# Varying an antibody Fv against a DUF4160 protein

The surface this antibody Fv covers on its target, a bacterial DUF4160 domain-containing protein, spans several strands, their neighbouring loops and part of a helix. It mixes nonpolar patches with charged side chains.

Target: MPVLARFYGMVVKMYLQGKEHGMAHIHVIYGECAGVIDVKTGQMLEGDLPAKALTMVREWTAANRDALLEMWETQSFRQLLPLE

Starting Fv: VH: EVQLVQSGAEVKKPGESLKISCKGSGYTFTDYSIGWVRQMPGKGLEWMGIIFVIDSVTRYSPSFQGQVTISADKSITTAYLQWSSLKASDTAMYYCARGFYDGDDYHGHWGQGTLVTVSS VL: DIVMTQTPLSSPVTLGQPASISCRSSQSLITLGGPPLFYWLQQRPGQPPRLLIYEASSRASGVPDRFSGSGAGTDFTLKISRVEAEDVGVYYCMQSRQRPYTFGGGTKVEIK

The predicted pose of the binder on its target:
């Protein structure tokens, strides 16, 4: 499963989608914590991240939304720039 | 290399306060969490709580909420576990631990442990 | 709280023979479209715990390939293909799917 970005101890990944999953989402791994983020809204669908980590992820997701949606649709993944 | 070095063994009496430490080195301390684990003599592992150093937010297991305080000092890359009033039942080994996923591997780093003995 | 139930409590094993340890969680540990947040730890006598397996089946760096993890959802297994003397200790399963994080009760592996 490809890593899309790394920043501030977080790793962002996108897993292969199943037929039953209609919304684009990313996984954020932060140590033992993990969160599943809706690409379109930036909302955490499940999991648990510290508030500052979640804020950073939402900012990064918003900045990269078009690329993330393209990669979700095509299932062709590439690395993106980390959050500054 | 990543290291978590804990403070030395403690012998205390009930009612005394105590603050034990876990110094992290070899990584960006503020990017990662530090968890605390209790192991009572001859018993298994119990998760006490965690501090997310990135925002200094703590989360406690319900069994330990209000019983201990977890904190960190970023300037000396050190996490702490402290009691305001020790009980004999606090006699245990205490570990600090850090989980780190770098995108390829998951790294579990544990301190060497701090033995706390509380007896009259 | 997610309850982690390990079996057996004790596993005496002849040197060079396999060992198998089971862990059952009271709730699914699967993430949406991702791997389970499930770990195996080893604690040798007198030492702190050491990570063996993460994501149910991925070996941590430096862990010998005689250790393998499997399972999904609620049922997980750690196997040691050929037990060596250095494998003596207590093995714990752990989950980080939901706080509080919880461990299994431990399985003692010893040479008989």
């Amino acid at each position: 499963m490809p890593v899309l970005a790394r920043f501030y101890g977080m790793v962002v990944k996108m897993y292969l989608q199943g037929k039953e999953h209609g919304m684009a989402h990313i996984h954020v791994i932060y140590g033992e914590c993990a969160g599943v983020i809706d690409v379109k809204t930036g909302q955490m669908l499940e999991g648990d991240l510290p508030a500052k980590a979640l804020t950073m992820v939402r900012e990064w997701t918003a900045a990269n939304r078009d690329a993330l949606l393209e990669m979700w649709e095509t299932q062709s993944f590439r690395q993106l720039l980390p959050l500054e | 290399e990543v290291q978590l070095v804990q403070s030395g063994a403690e012998v205390k009496k009930p009612g005394e306060s105590l603050k034990i430490s876990c110094k992290g080195s070899g990584y960006t301390f503020t990017d990662y969490s530090i968890g605390w684990v209790r192991q009572m003599p001859g018993k298994g592992l119990e998760w006490m709580g965690i501090i997310f150093v990135i925002d200094s937010v703590t989360r406690y297991s319900p069994s330990f909420q209000g019983q201990v305080t977890i904190s960190a000092d970023k300037s000396i890359t050190t996490a702490y576990l402290q009691w305001s009033s020790l009980k004999a039942s606090d006699t245990a080994m205490y570990y600090c631990a850090r989980g780190f996923y770098d995108g390829d591997d998951y790294h579990g780093h544990w301190g060497q442990g701090t033995l706390v003995t509380v007896s009259s | 709280d997610i309850v982690m139930t390990q079996t057996p409590l004790s596993s005496p094993v002849t040197l060079g023979q396999p060992a198998s340890i089971s862990c059952r969680s009271s709730q699914s540990l699967i993430t949406l479209g991702g791997p389970p947040l499930f770990y195996w730890l080893q604690q040798r006598p007198g030492q702190p715990p050491r990570l063996l397996i993460y994501e149910a089946s991925s070996r941590a760096s430096g862990v010998p390939d005689r250790f393998s993890g499997s399972g999904a959802g609620t049922d997980f297994t750690l196997k040691i293909s050929r037990v060596e003397a250095e494998d003596v200790g207590v093995y714990y399963c752990m989950q980080s799917r939901q706080r509080p994080y919880t461990f299994g009760g431990g399985t003692k592996v010893e040479i008989k």

All structures and outcomes here are inferred from a model's predictions, not measured. Each candidate is compared with its parent, the best design so far. Binder residues are marked VH or VL, unmarked residues belong to the target, and numbering is sequential along each chain.

## VH V57E and VL T31L

Together, VH V57E and VL T31L are predicted to improve binding. VH Val57 has no stable partner, whereas glutamate lies against Pro50 and hydrogen-bonds to the Ala51 backbone at the start of the helix. VL Thr31 only grazes the target, but leucine settles onto Ala34, Val36, Glu46 and Gly47, plausibly burying nonpolar surface. Either change could be responsible, and both carry forward.

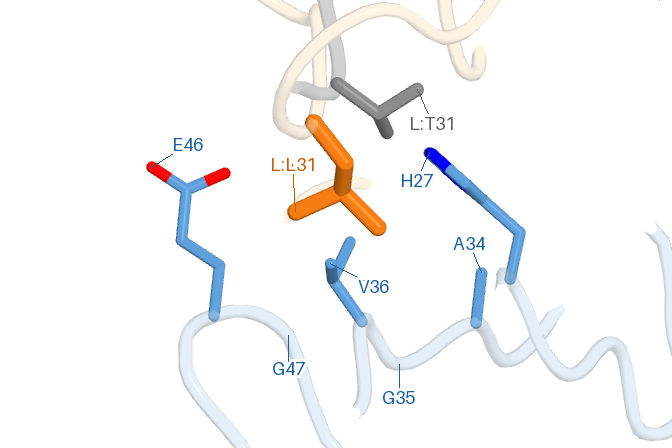
VL T31L is shown near Ala34, Val36 and Glu46, with the old side chain gray, the new one orange and target residues blue. Dashes in these pictures mark polar contacts in a single prediction; the text goes by what most predictions agree on, which may be fewer bonds.

## VH E57Y, VL S96N and VL R99H

Predicted affinity falls sharply with VH E57Y, VL S96N and VL R99H. VH Tyr57 keeps the Pro50 contact but loses the Ala51 hydrogen bond. VL Asn96 still bonds to Glu32 but fits less closely, and VL His99 trades a salt bridge with Asp48 for a backbone hydrogen bond. These losses may add up.

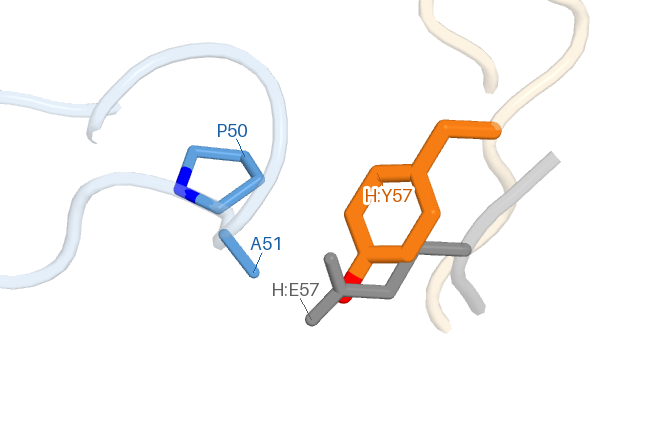
VH E57Y is shown beside Pro50 and Ala51.

## VH I50N, VH Y101N and VL L32D

VH I50N, VH Y101N and VL L32D leave predicted affinity about level, so the parent stays. VH Asn101 gives up the tyrosine's close contacts with Val11, Lys13 and Ile29, while VL Asp32 leaves His25 and Val36 and brings negative charge near Glu46. A new hydrogen bond from VH Asn50 to Glu32 and a salt bridge from VL Glu55 to Lys13 may compensate.

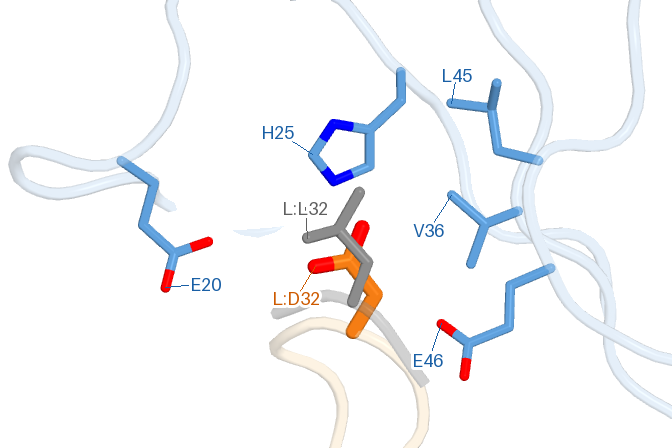
VL L32D is shown with His25, Val36 and Glu46.

## VH V53L, VL I30S and VL R99S

With VH V53L, VL I30S and VL R99S, predicted affinity increases. The first two positions make little contact before or after. VL Ser99 gives up the arginine's salt bridge to Asp48, but VH Arg59 now engages that residue, suggesting that the smaller side chain makes room for it. All three changes enter the parent, their separate effects unknown.

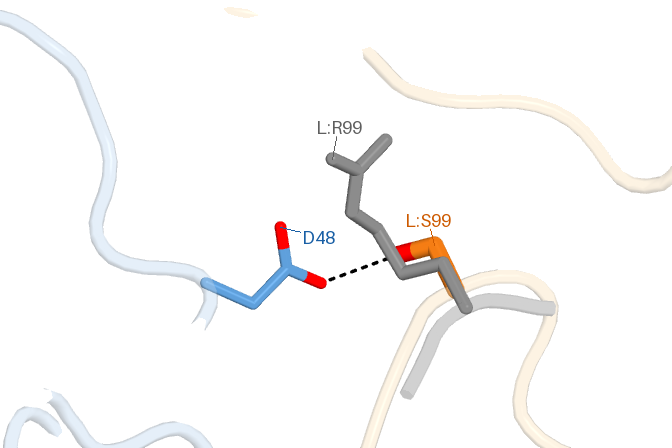
VL R99S is shown beside Asp48.

## VH Y32I and VL L31R

VH Y32I with VL L31R is predicted to impair binding severely. VH position 32 only brushes Tyr30 either way. VL Arg31 loses the leucine's snug fit against Ala34, Gly35 and Val36, a patch that probably suits a long, charged side chain poorly.

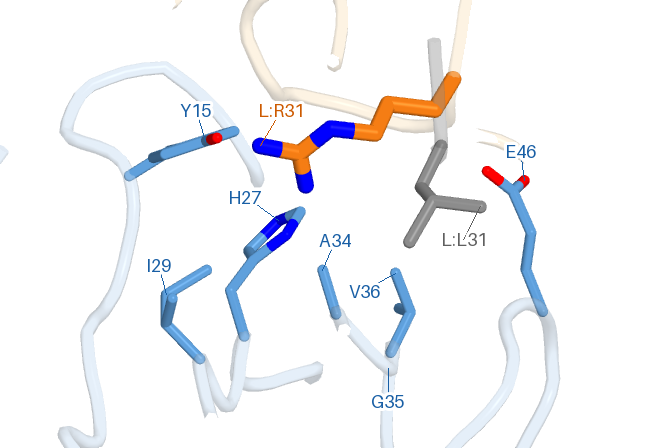
VL L31R is shown among His27, Ala34, Val36 and Glu46.

## VH S33K and VH D55F

A large decrease in predicted affinity follows VH S33K and VH D55F. VH Lys33 replaces a hydrogen bond to Glu32 with a salt bridge, and VH Phe55 spreads beyond Lys52 to Tyr30, Pro50, Ala53 and Met56. These gains do not explain the result. The added bulk may displace neighbours, since VH Asp31 loses packing with Tyr8, as does VH Ile54 with Tyr30.

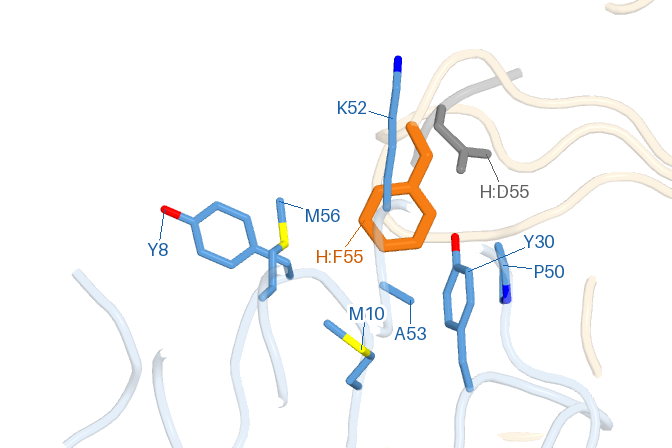
VH D55F is shown with Tyr30, Pro50, Lys52 and Met56.

## VH E57W and VL L32S

VH E57W and VL L32S make predicted affinity fall steeply. They remove the glutamate that bonds to Ala51 and the leucine that rests on His25 and Val36. The model cannot place this Fv reliably, so its new contacts are unknown.

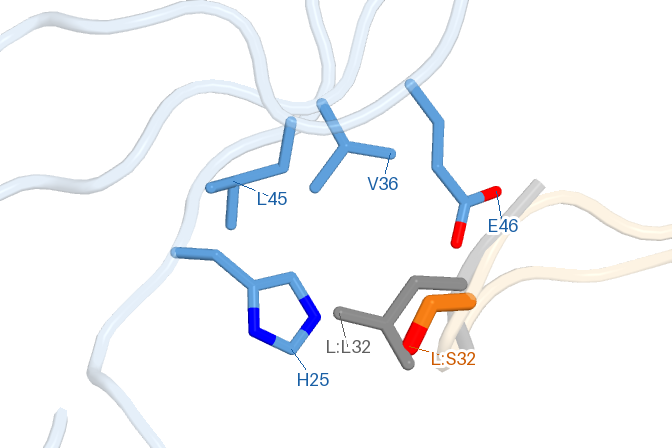
VL L32S is shown near His25, Val36 and Glu46.

## VH F52G, VL L31V and VL L32M

Combining VH F52G, VL L31V and VL L32M is predicted to impair binding greatly. Glycine removes the ring that covers Tyr30, Cys33 and Pro50, and both VL leucines around Val36 are replaced. Lost nonpolar contact is a plausible cause, but the modelled complex is too uncertain to confirm it.

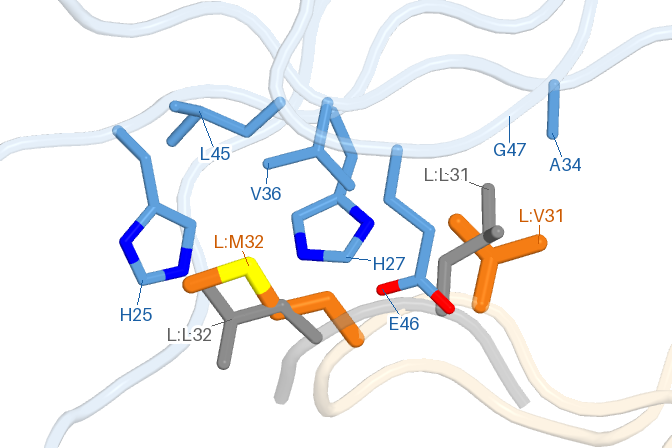
VL L31V and VL L32M are shown with His25, Ala34, Val36 and Glu46.

## VL G34H, VL P35D and VL S99R

Predicted affinity decreases with VL G34H, VL P35D and VL S99R. Yet each adds contacts: VL His34 leans on Tyr15 and His27, VL Asp35 pairs with Lys13, and VL Arg99 bridges to Asp48 again. Meanwhile VH Arg59 loses Asp48, consistent with the two arginines competing for one partner.

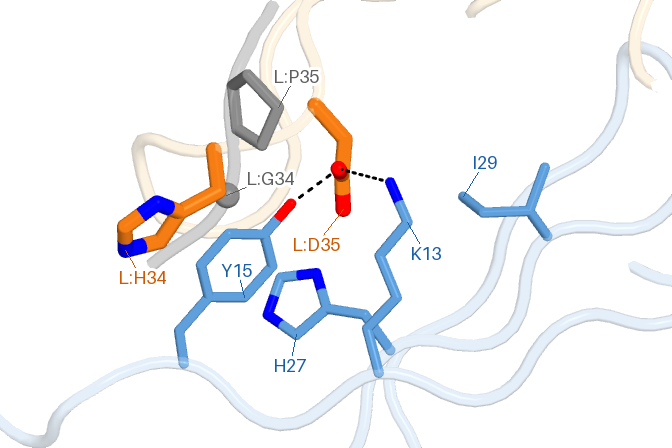
VL G34H and VL P35D are shown near Lys13, Tyr15 and His27.

## VH T30V and VH D104E

VH T30V and VH D104E are together predicted to impair binding. VH Val30 loses a backbone hydrogen bond to Tyr30, and VH Glu104 loses the salt bridge to Arg6. Glutamate keeps the aspartate's charge, so that bridge seems to depend on side-chain length.

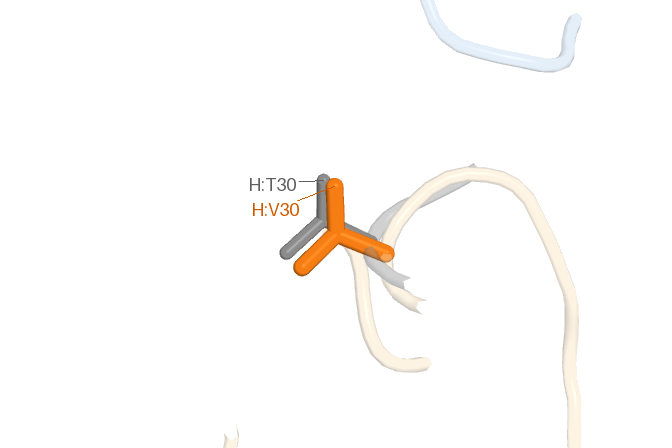
VH T30V is shown with no target residue near enough to draw.

## VH Y32L, VH I54A and VL L31N

With VH Y32L, VH I54A and VL L31N, predicted affinity falls far below the parent's. VH position 32 remains marginal. VH Ala54 no longer reaches Lys52, Ala53 and Met56 on the helix, and polar VL Asn31 merely skims the leucine's patch. Weakening both nonpolar contacts at once probably explains the drop.

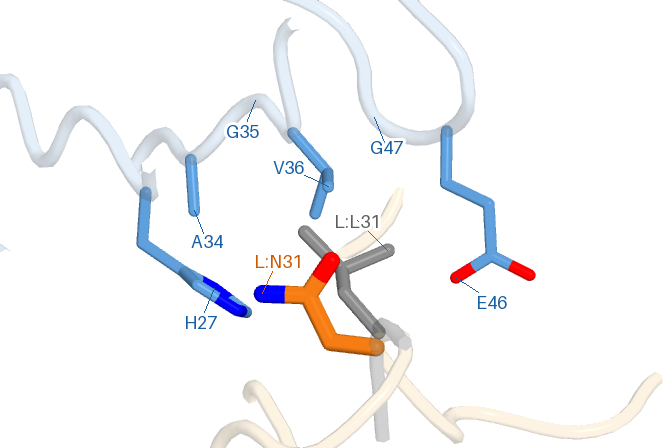
VL L31N is shown beside Ala34, Val36 and Glu46.

## VH I54Y

On its own, VH I54Y decreases predicted affinity. The tyrosine meets Tyr8 and Met56 but abandons the isoleucine's contacts with Tyr30, Lys52 and Ala53. Neighbouring VH Asp55 also loses its bond to the Lys52 backbone. The site appears to prefer a branched aliphatic shape to a broad ring.

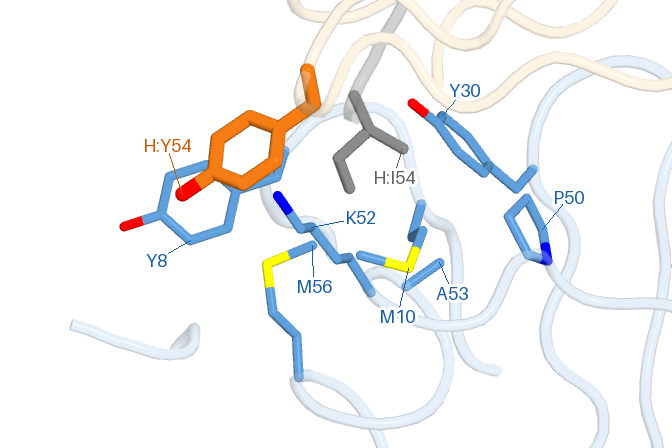
VH I54Y is shown among Tyr8, Tyr30, Lys52 and Met56.

## VH F52M, VL L31F and VL Y39Q

The candidate carrying VH F52M, VL L31F and VL Y39Q shows a steep fall in predicted affinity. VH Met52 keeps Cys33 and Pro50 but loses Tyr30, while VL Phe31 meets the same residues as leucine. VL Gln39 drops a faint contact with Glu32, and VH Ser33 loses its hydrogen bond there. The damage may therefore lie around Tyr30 and Glu32.

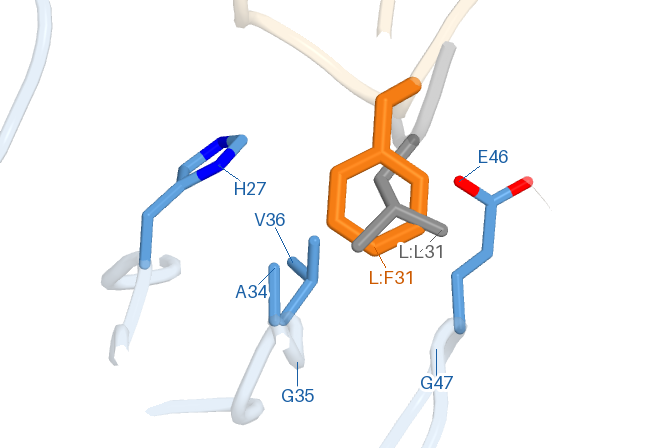
VL L31F is shown with Ala34, Gly35, Val36 and Glu46.

## VH D31M and VH D104Q

Predicted affinity falls with VH D31M and VH D104Q. VH Met31 keeps Tyr8 and gains a backbone bond to Tyr30, but leaves Gly9. Neutral VH Gln104 cannot form the Arg6 salt bridge. That loss is shared with the VH Glu104 candidate, making it a likely contributor.

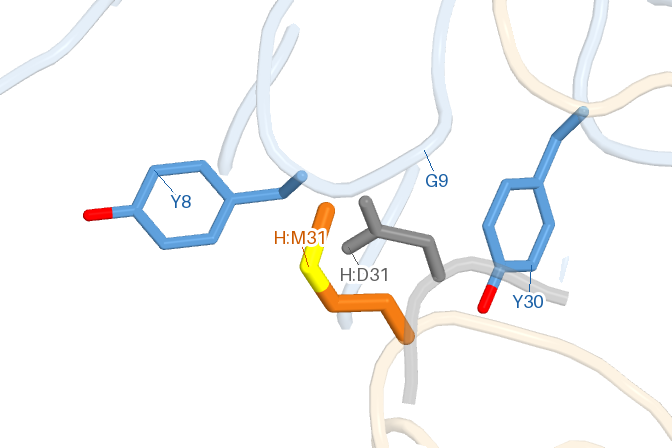
VH D31M is shown near Tyr8, Gly9 and Tyr30.

## VH I54V, VH D55Y and VL L31Y

VH I54V, VH D55Y and VL L31Y are predicted to impair binding heavily. VH Val54 shifts from Tyr30 and the helix to Tyr8. VH Tyr55 reaches Met56 but forfeits the bond to the Lys52 backbone. VL Tyr31 retains most of the leucine's contacts, so a looser hold on the helix may matter more.

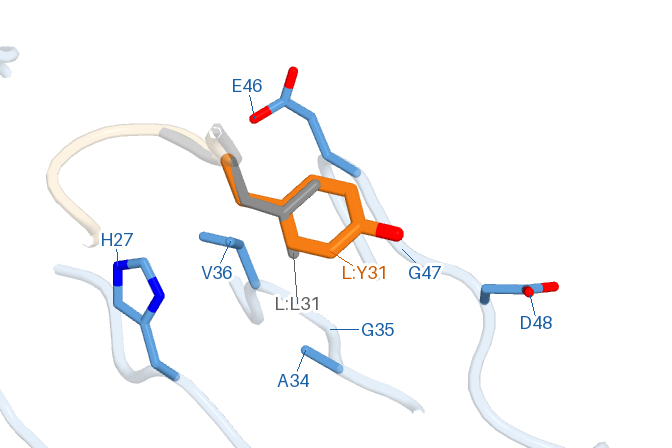
VL L31Y is shown beside Ala34, Val36, Glu46 and Gly47.

## VH F100G

Predicted affinity rises with VH F100G alone. The phenylalanine makes only glancing contact with Gly31 and Glu32. Without it, VH Gly99 forms a backbone hydrogen bond to Glu32 and VL Leu32 reaches His21. Less bulk or more flexibility may let CDR-H3 settle against the target. This candidate becomes the parent.

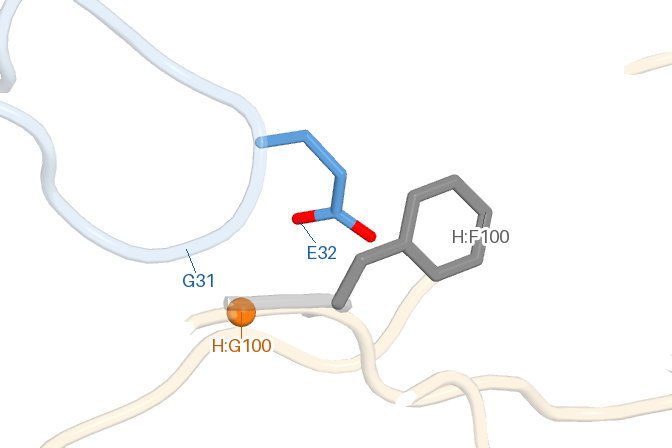
VH F100G is shown with Gly31 and Glu32.

## VH G99Y

VH G99Y leaves predicted affinity essentially unchanged. The tyrosine lies against Glu32 in place of the glycine's backbone bond, while VH Tyr106 gains a bond to the Gly31 backbone. The exchange appears even, and the parent is kept.

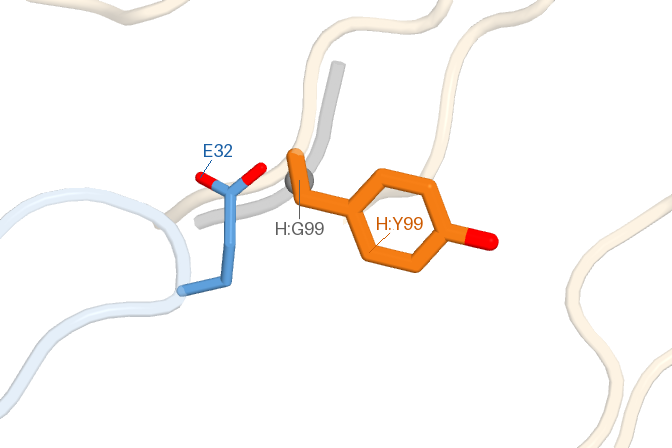
VH G99Y is shown beside Glu32.

## The resulting design

The best design is the VH F100G candidate, which also carries VH V53L, VH V57E, VL I30S, VL T31L and VL R99S. Its predicted affinity is far above the starting Fv's, and its interface is modelled with confidence.

Final Fv: VH: EVQLVQSGAEVKKPGESLKISCKGSGYTFTDYSIGWVRQMPGKGLEWMGIIFLIDSETRYSPSFQGQVTISADKSITTAYLQWSSLKASDTAMYYCARGGYDGDDYHGHWGQGTLVTVSS VL: DIVMTQTPLSSPVTLGQPASISCRSSQSLSLLGGPPLFYWLQQRPGQPPRLLIYEASSRASGVPDRFSGSGAGTDFTLKISRVEAEDVGVYYCMQSRQSPYTFGGGTKVEIK

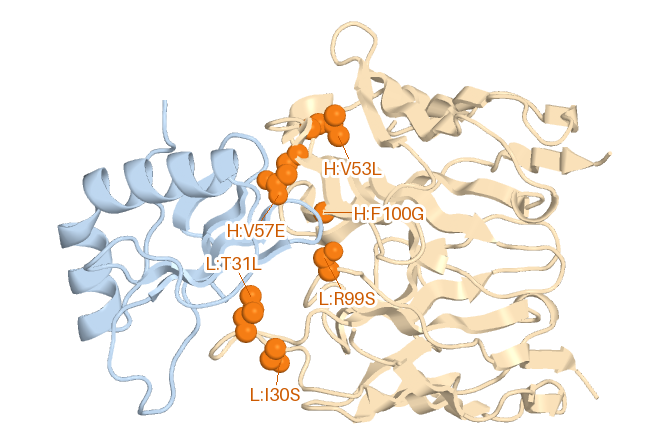
The whole final complex is shown with the target pale blue, the binder pale orange and side chains that differ from the start as orange spheres.

## What this target wants

The predictions favor well-fitted nonpolar side chains in two places: VL Leu31 over Ala34 and Val36, and VH Phe52 and VH Ile54 between Tyr30 and the helix. VL Leu32 and VH Tyr101 add contact but appear replaceable in at least one combination.

Around these patches, they favor VH Asp55 and VH Glu57 bonding to the helix backbone, VH Asp104 opposite Arg6, and VH Arg59 at Asp48 with a small residue at VL position 99. Near Glu32, they favor compact VH Ser33 and VH Gly100.

Candidates fare worse in the predictions with polar, charged or aromatic residues at VL position 31, smaller or aromatic ones at VH position 54, or aromatics at VH positions 55 and 57. Most of this evidence comes from combined changes, so the firmest preferences are isoleucine over tyrosine at VH position 54 and glycine over phenylalanine at VH position 100.